The site on the HTH-type transcriptional regulator SarZ poses a mixed chemical problem. Its helices and loops present basic side chains, aromatic rings and backbone groups side by side, so a binder must cover nonpolar surface while satisfying the polar atoms it takes out of water. Nothing here is measured: the structures are predicted, and every judgment of binding is inferred from them.

Target sequence: MSIQQLNELYMNIYHQLRFTYQDKLTHQAVRILQTIRMEEKVHVSRIAAALGVSHNTASEHVKRLIQKGYILKQRDAADERKVYLQLTERGTTTVKQHTELDEGKLAVVMQSLSLEDQETIQAGFRLLEKQARKCFSS

Starting design, a minibinder of 78 residues: ESPLDRADRRQSRREVREAIELMKRVLAAGDGGVSEADRSEARELAFFFYDPQNLGGLEPDDPEVLEVRALAKQVLAQ

Here is the predicted structure of the unmutated complex.
């Protein structure tokens, strides 16, 4: 099996098992919400750097996401001049639905398999994740 | 239609057009005419736009949506 065929398997698995989500996000919205979810003490300047855009452009995107109820601004307790971005519950749920598998669907597929086949899938995923982290994580 | 929805539709249109242009460059290059950063970005956008749910307020039969999805298939096939 080629690397291309393996990648096609991954793509097809993701598209079969992903959420059908209600809140449809632009691509940059997904990147913004994911940055806030994965990092601590995220400012608008960090969003600008992550997207490769100006501070003003990042601020406009963040403002719209606040207005849509995905993001809150929060002041730093130690320095009230600093403002951090935090996901709301809706923001967290929405970005997870755009980036993760639906565990309900995954459970249905796994439960349809023998215990041996379940173990094979789990071992394969563990090996790939371990090697990917070893090769590319800092 | 609310002002927020109109803004999202405009942003989605810009994103789709920029993705089309990047994917065309990556598909045409073949041997190193684009950076690895550009190839990586094209694959990420292809993964995103291949999903028919990722329209951001554009219609499924929009000509640019159809074009970006067709290009995404080609990028993912490389």
């Amino acid at each position: 099996m080629s690397i291309q065929q393996l990648n096609e398997l991954y793509m097809n698995i993701y598209h079969q098992l992903r959420f059908t989500y209600q809140d449809k996000l632009t691509h940059q919205a997904v990147r913004i919400l994911q940055t806030i979810r994965m990092e601590e003490k995220v400012h608008v300047s960090r969003i600008a750097a992550a997207l490769g855009v100006s501070h003003n452009t990042a601020s406009e995107h963040v403002k719209r996401l606040i207005q849509k109820g995905y993001i809150l601004k929060q002041r730093d307790a130690a320095d009230e001049r600093k403002v951090y971005l935090q996901l709301t519950e809706r923001g967290t749920t929405t970005v997870k639905q755009h980036t993760e598998l639906d565990e309900g669907k995954l459970a249905v597929v796994m439960q349809s398999l023998s215990l041996e086949d379940q173990e094979t899938i789990q071992a394969g995923f563990r090996l790939l994740e371990k090697q990917a982290r070893k090769c590319f994580s800092s | 239609e609310s002002p927020l929805d109109r803004a999202d539709r405009r942003q989605s249109r810009r994103e789709v057009r920029e993705a089309i242009e990047l994917m065309k460059r990556v598909l045409a290059a073949g041997d190193g005419g684009v950076s690895e950063a550009d190839r990586s970005e094209a694959r990420e956008l292809a993964f995103f736009f291949y999903d028919p749910q990722n329209l951001g307020g554009l219609e499924p039969d929009d000509p640019e949506v159809l074009e970006v999805r067709a290009l995404a298939k080609q990028v993912l096939a490389q």

Each round edits the binder and compares the result with the template, the best design up to that point.

## Round 1: L4F

Q: Binder L4, in helix 1, rests against target Q67. What does L4F do?

A: The edit is computed to be unfavorable, and the template stays. The ring reaches target K68 as well as Q67, so the contacts do not explain the loss.

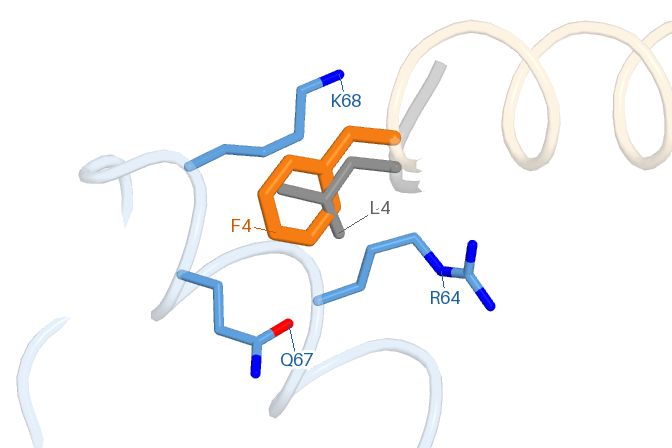
L4F beside target R64, Q67 and K68, with the old side chain gray, the new one orange and target residues blue. Each close-up shows one of several predicted models, with close polar atoms joined by dashes; a bond that most other predictions lack is treated as absent in the text.

## Round 2: F48W

Q: In helix 2, binder F48 leans on target H27. How does F48W fare?

A: It is computed to be favorable and enters the template. Tryptophan covers target T26, H27 and V30, while binder E44 gains packing against H27. The broader ring probably fills this surface more completely.

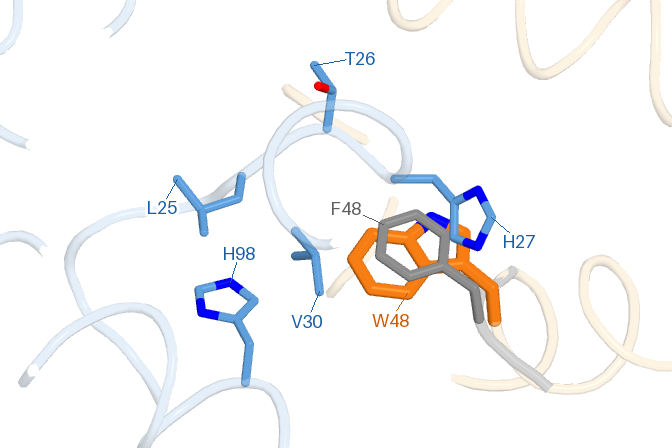
F48W among target L25, T26, H27, V30 and H98.

## Round 3: E15Y

Q: Binder E15, in helix 1, touches target T26 and H27 and hydrogen-bonds to the backbone of H27 and Q28. What follows from E15Y?

A: This edit is computed to be strongly unfavorable and is dropped. Tyrosine contacts target H27 and Q28 and hydrogen-bonds to H27, but the backbone bonds vanish. A carboxylate likely suits the exposed amides at the start of this target helix better.

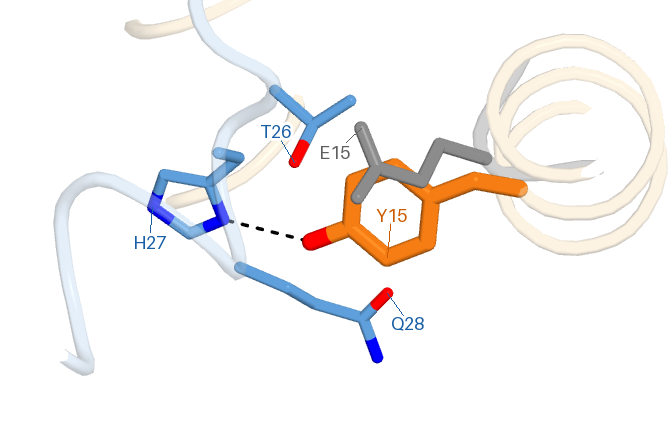
E15Y next to target T26, H27 and Q28.

## Round 4: E41Y

Q: Binder E41, in helix 2, only grazes target R31. Does E41Y matter?

A: The change is computed to be roughly neutral and is not kept. Tyrosine settles against target H27 and binder E15 gains contact with target Q28, without evident net benefit.

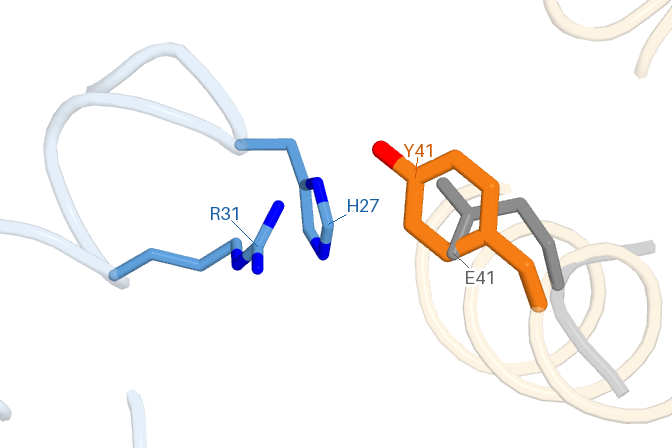
E41Y near target H27 and R31.

## Round 5: E15D and Q53G

Q: Binder E15 bonds to the backbone of target H27 and Q28, and binder loop residue Q53 to that of target F19 and Y21. What do E15D and Q53G do together?

A: The pair is computed to be strongly unfavorable, so the template stands. Both positions lose their backbone bonds, and binder E44 lets go of target H27. Aspartate is probably too short and glycine has no side chain, but this round cannot divide the blame.

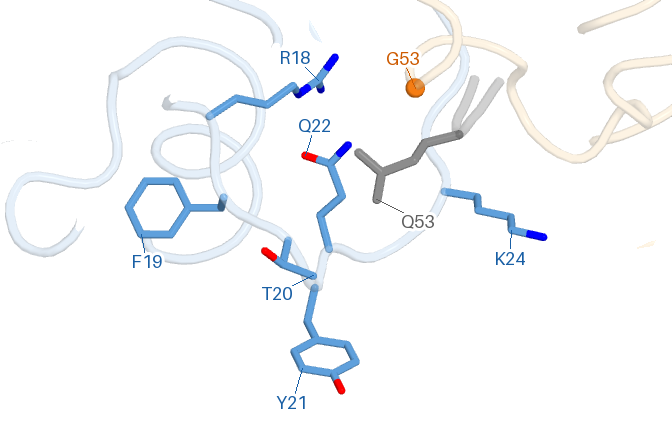
Q53G along target R18 to Q22 and K24.

## Round 6: Q53E

Q: Besides its backbone bonds, binder Q53 lies against target Y21. What about Q53E, similar in shape but charged?

A: It is computed to be unfavorable and is set aside. Glutamate contacts target R18 and loses the backbone bonds. Unlike glutamine, its side chain cannot donate a hydrogen bond, which may be what this loop needs.

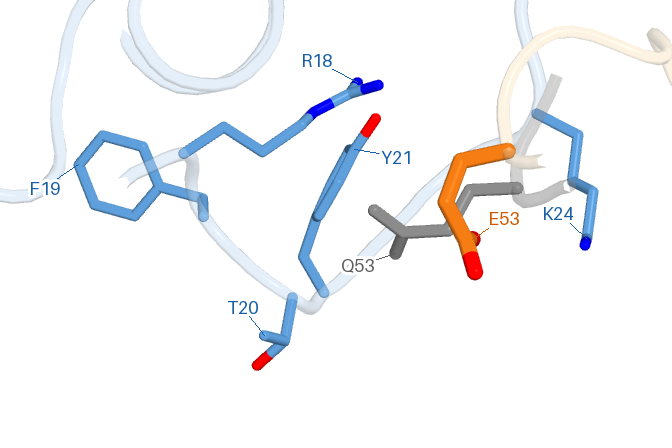
Q53E beside target R18, F19, T20 and Y21.

## Round 7: L4F

Q: Binder L4 now touches target R64, Q67 and K68. How does L4F behave on this template?

A: Again the edit is computed to be unfavorable, and leucine remains. The ring keeps target Q67 and K68 but loses R64. Both attempts suggest that leucine's shape fits better.

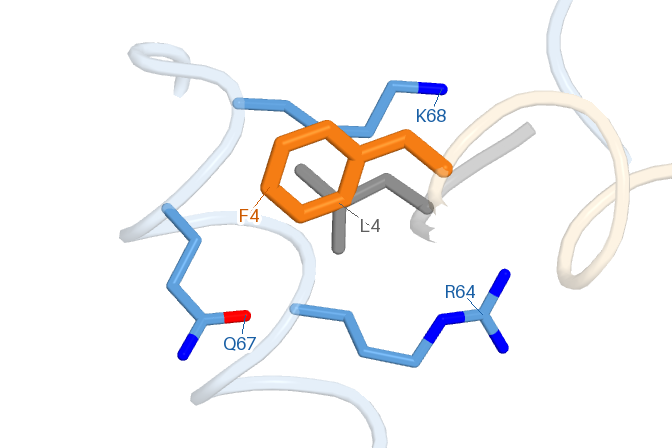
L4F with target R64, Q67 and K68.

## Round 8: G57Y

Q: Binder loop residue G57 has no consistent contact with the target. What does G57Y do?

A: Tyrosine is computed to be favorable and joins the template. It lies along target K24, L25 and T26 and hydrogen-bonds to the K24 backbone, while the backbone of binder G56 also bonds to K24. The gain plausibly comes from engaging more of the target loop.

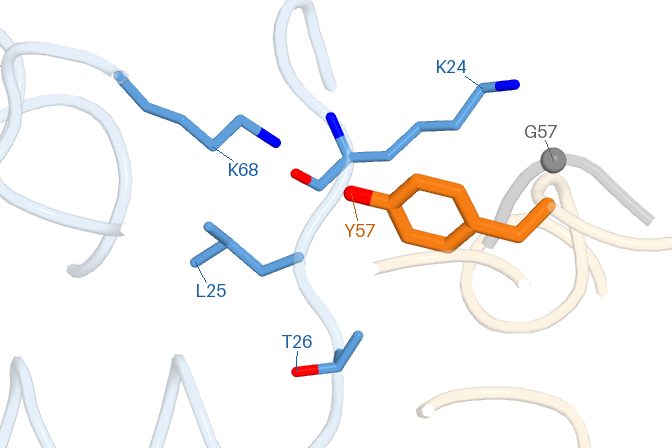
G57Y near target K24, L25, T26 and K68.

## Round 9: Q11N

Q: Binder Q11, in helix 1, touches target T26 and hydrogen-bonds to Q28. What comes of Q11N?

A: The shorter amide is computed to be unfavorable and is discarded. It loses the bond to target Q28 and merely brushes T26, H61 and R64. Since the functional group is unchanged, reach is the likely problem.

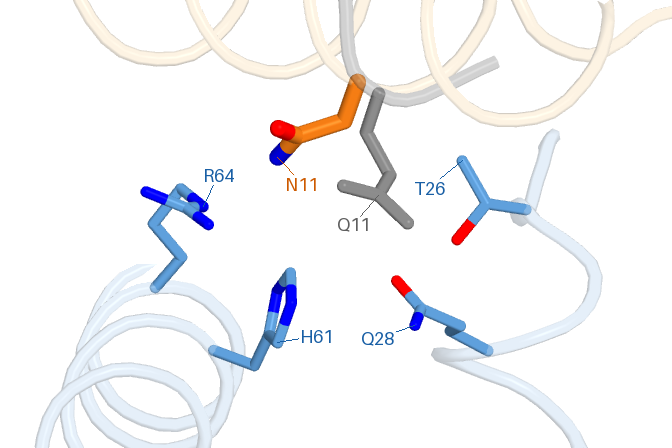
Q11N among target T26, Q28, H61 and R64.

## Round 10: Q53W

Q: Binder Q53 now contacts target R18, T20 and Y21 alongside its backbone bonds. How does Q53W compare?

A: It is computed to be unfavorable, so glutamine stays. Tryptophan retains only target T20, and its bulk apparently cannot replace the lost hydrogen bonds.

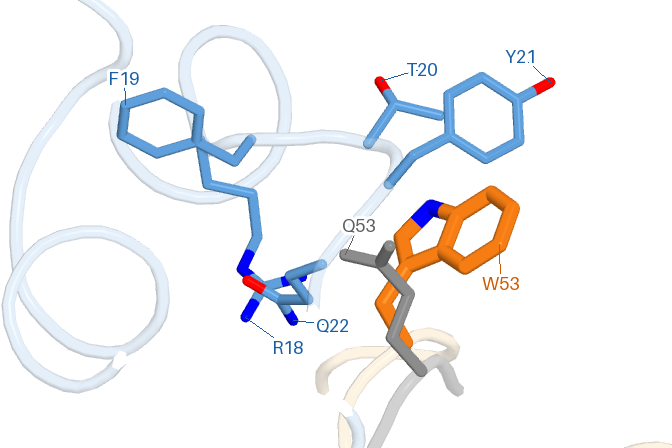
Q53W along target R18 to Q22.

## Round 11: E44Y

Q: Binder E44, in helix 2, touches and hydrogen-bonds to target H27 and forms a salt bridge with R31. What happens with E44Y?

A: The edit is computed to be strongly unfavorable and is rejected. Tyrosine preserves the contacts with target H27, but binder positions 44 and 41 both lose their bridges to target R31, and binder L45 leaves H27. Lost charge pairing and crowding may both contribute.

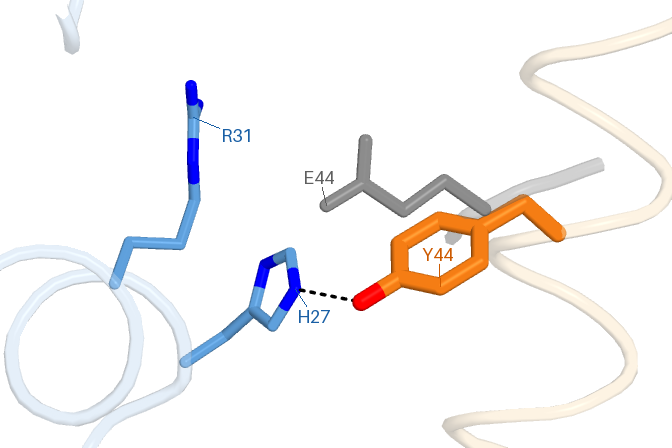
E44Y beside target H27 and R31.

## Round 12: E41W and D51N

Q: Binder E41 now forms a salt bridge with target R31, and binder loop residue D51 with target R18. What do E41W and D51N do?

A: Together they are computed to be favorable, and both enter the template. Binder W41 rests on target H27 and R31, while binder N51 touches target R18 and hydrogen-bonds to R18 and Y21. Packing and neutral bonds seem to outweigh these salt bridges, although neither edit can be credited alone.

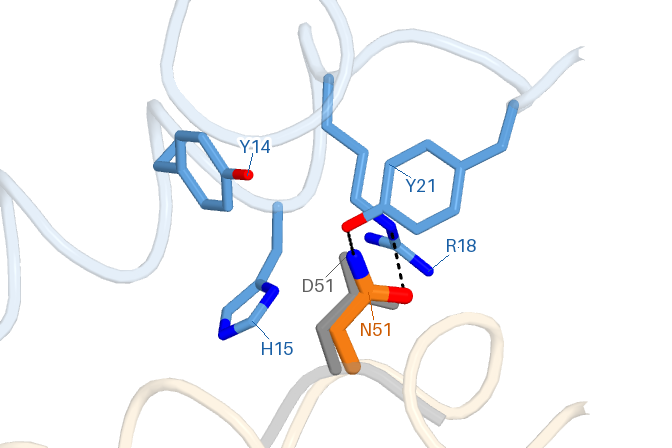
D51N among target Y14, H15, R18 and Y21.

## Round 13: Q53G

Q: Binder Q53 still bonds to the backbone of target F19 and Y21. What does Q53G do by itself?

A: Glycine is computed to be unfavorable and is not adopted. Its backbone bonds to target Q22, but the original bonds disappear, as do those from binder N51 and N54 to target Y21. Glutamine may help organize this whole polar network.

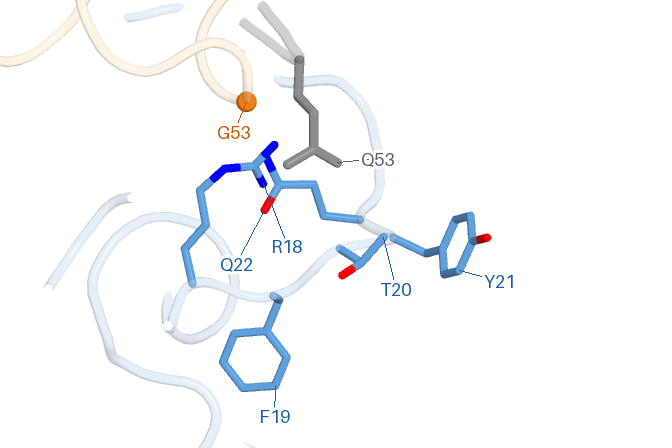
Q53G beside target R18 to Q22.

## Round 14: W48V and P52G

Q: Binder W48 covers target T26, H27 and V30, while binder loop residue P52 skims target R18. How do W48V and P52G fare?

A: The combination is computed to be strongly unfavorable, and the template holds. Valine scarcely reaches target H27, glycine still only skims R18, and the binder shifts position. Lost ring packing is a likely cause, though a looser loop could contribute.

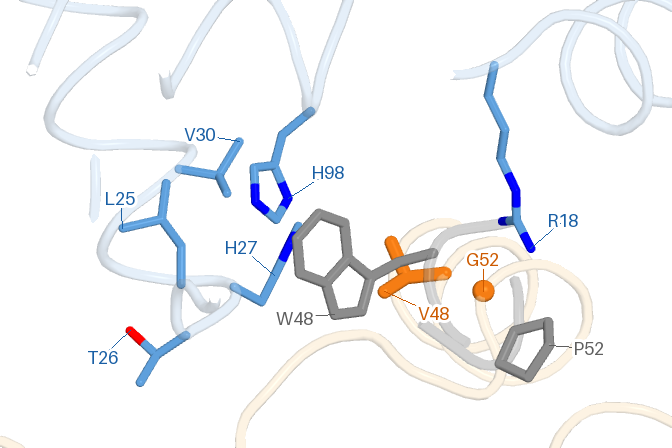
W48V and P52G with target R18, T26, H27 and V30.

## Round 15: G56Y

Q: Binder loop residue G56 makes only glancing contact with target K24. What does G56Y bring?

A: This edit is computed to be unfavorable and is left out. Tyrosine does lie against target K24, while binder Q11 loses contact with target Q28. The contacts give no clear explanation; perhaps the loop needs glycine's flexibility here.

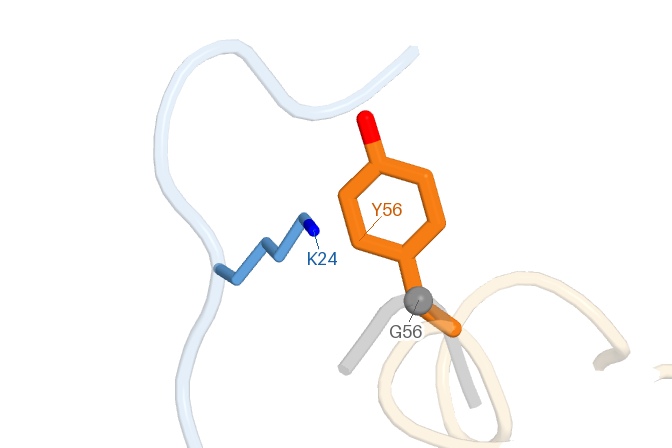
G56Y next to target K24.

## Round 16: L45D

Q: Binder L45, in helix 2, sits against target H27. What is the effect of L45D?

A: Aspartate is computed to be strongly unfavorable, so leucine is retained. The new side chain hardly meets target H27, which also loses its packing with binder W41 and its bond to binder E44. A short, charged group probably disrupts this cluster.

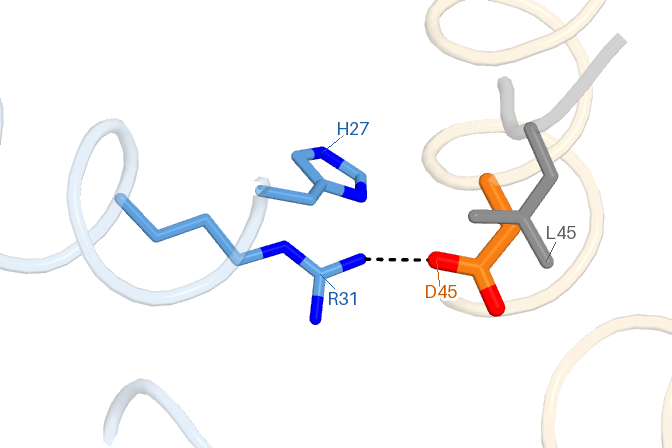
L45D near target H27 and R31.

## Round 17: Q53L

Q: Binder Q53 combines its backbone bonds with packing against target T20 and Y21. Where does Q53L lead?

A: It is computed to be unfavorable and is dropped. Leucine touches target T20 and Q22, and its backbone bonds to Q22. Like the other replacements here, it forfeits the bonds to target F19 and Y21, the likely shared cost.

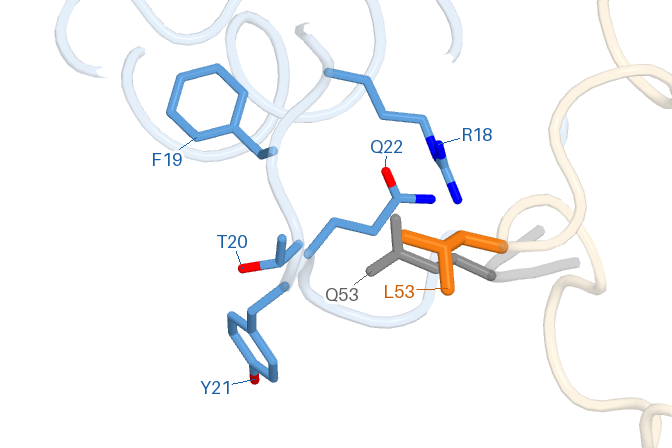
Q53L along target R18 to Q22.

## Round 18: E44I and Y57R

Q: Binder E44 touches and bonds to target H27, and binder Y57 lies along target K24, L25 and T26. What do E44I and Y57R produce?

A: The pair is computed to be strongly unfavorable, leaving the template unchanged. The prediction cannot place the binder reliably, so there are no new contacts to interpret and neither edit can be singled out.

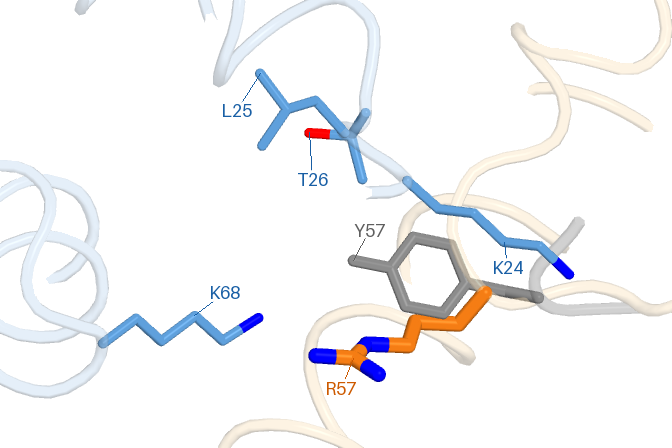
Y57R with target K24, L25, T26 and K68.

## What the predictions favor

The best design carries F48W, G57Y, E41W and D51N. It is computed to be far more favorable than the start, and its interface is predicted with confidence.

Final sequence: ESPLDRADRRQSRREVREAIELMKRVLAAGDGGVSEADRSWARELAFWFYNPQNLGYLEPDDPEVLEVRALAKQVLAQ

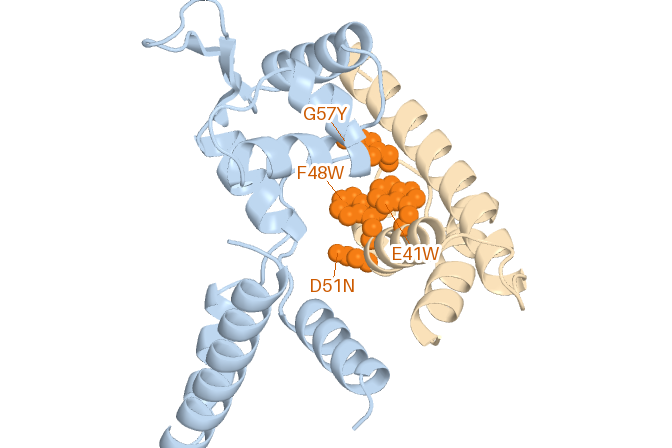
The final complex, with the target pale blue, the binder pale orange and side chains that differ from the start as orange spheres.

The predictions favor surrounding target H27 from binder helix 2, with a broad aromatic ring at 48, a nonpolar leucine at 45 and glutamate at 44. Tryptophan at 41 joins this cluster, though its benefit is seen only together with asparagine at 51, which bonds to target R18 and Y21.

They also favor side chains that reach the target's backbone: glutamate at binder position 15 for target H27 and Q28, glutamine at 53 for target F19 and Y21, and tyrosine at 57 for target K24. Along binder helix 1, leucine at 4 and glutamine at 11 are preferred to the alternatives tried. Binder F47, Y50 and L76 cover the target helix bearing M11, and binder D5 and D8 pair with target K68, but no edit tests these positions.

The predictions discourage shortening the polar side chains that reach the target, putting aspartate into the packing at 45, and trading backbone hydrogen bonds for bulk. An added ring is expected to help only where it finds surface to cover and leaves the central contacts in place.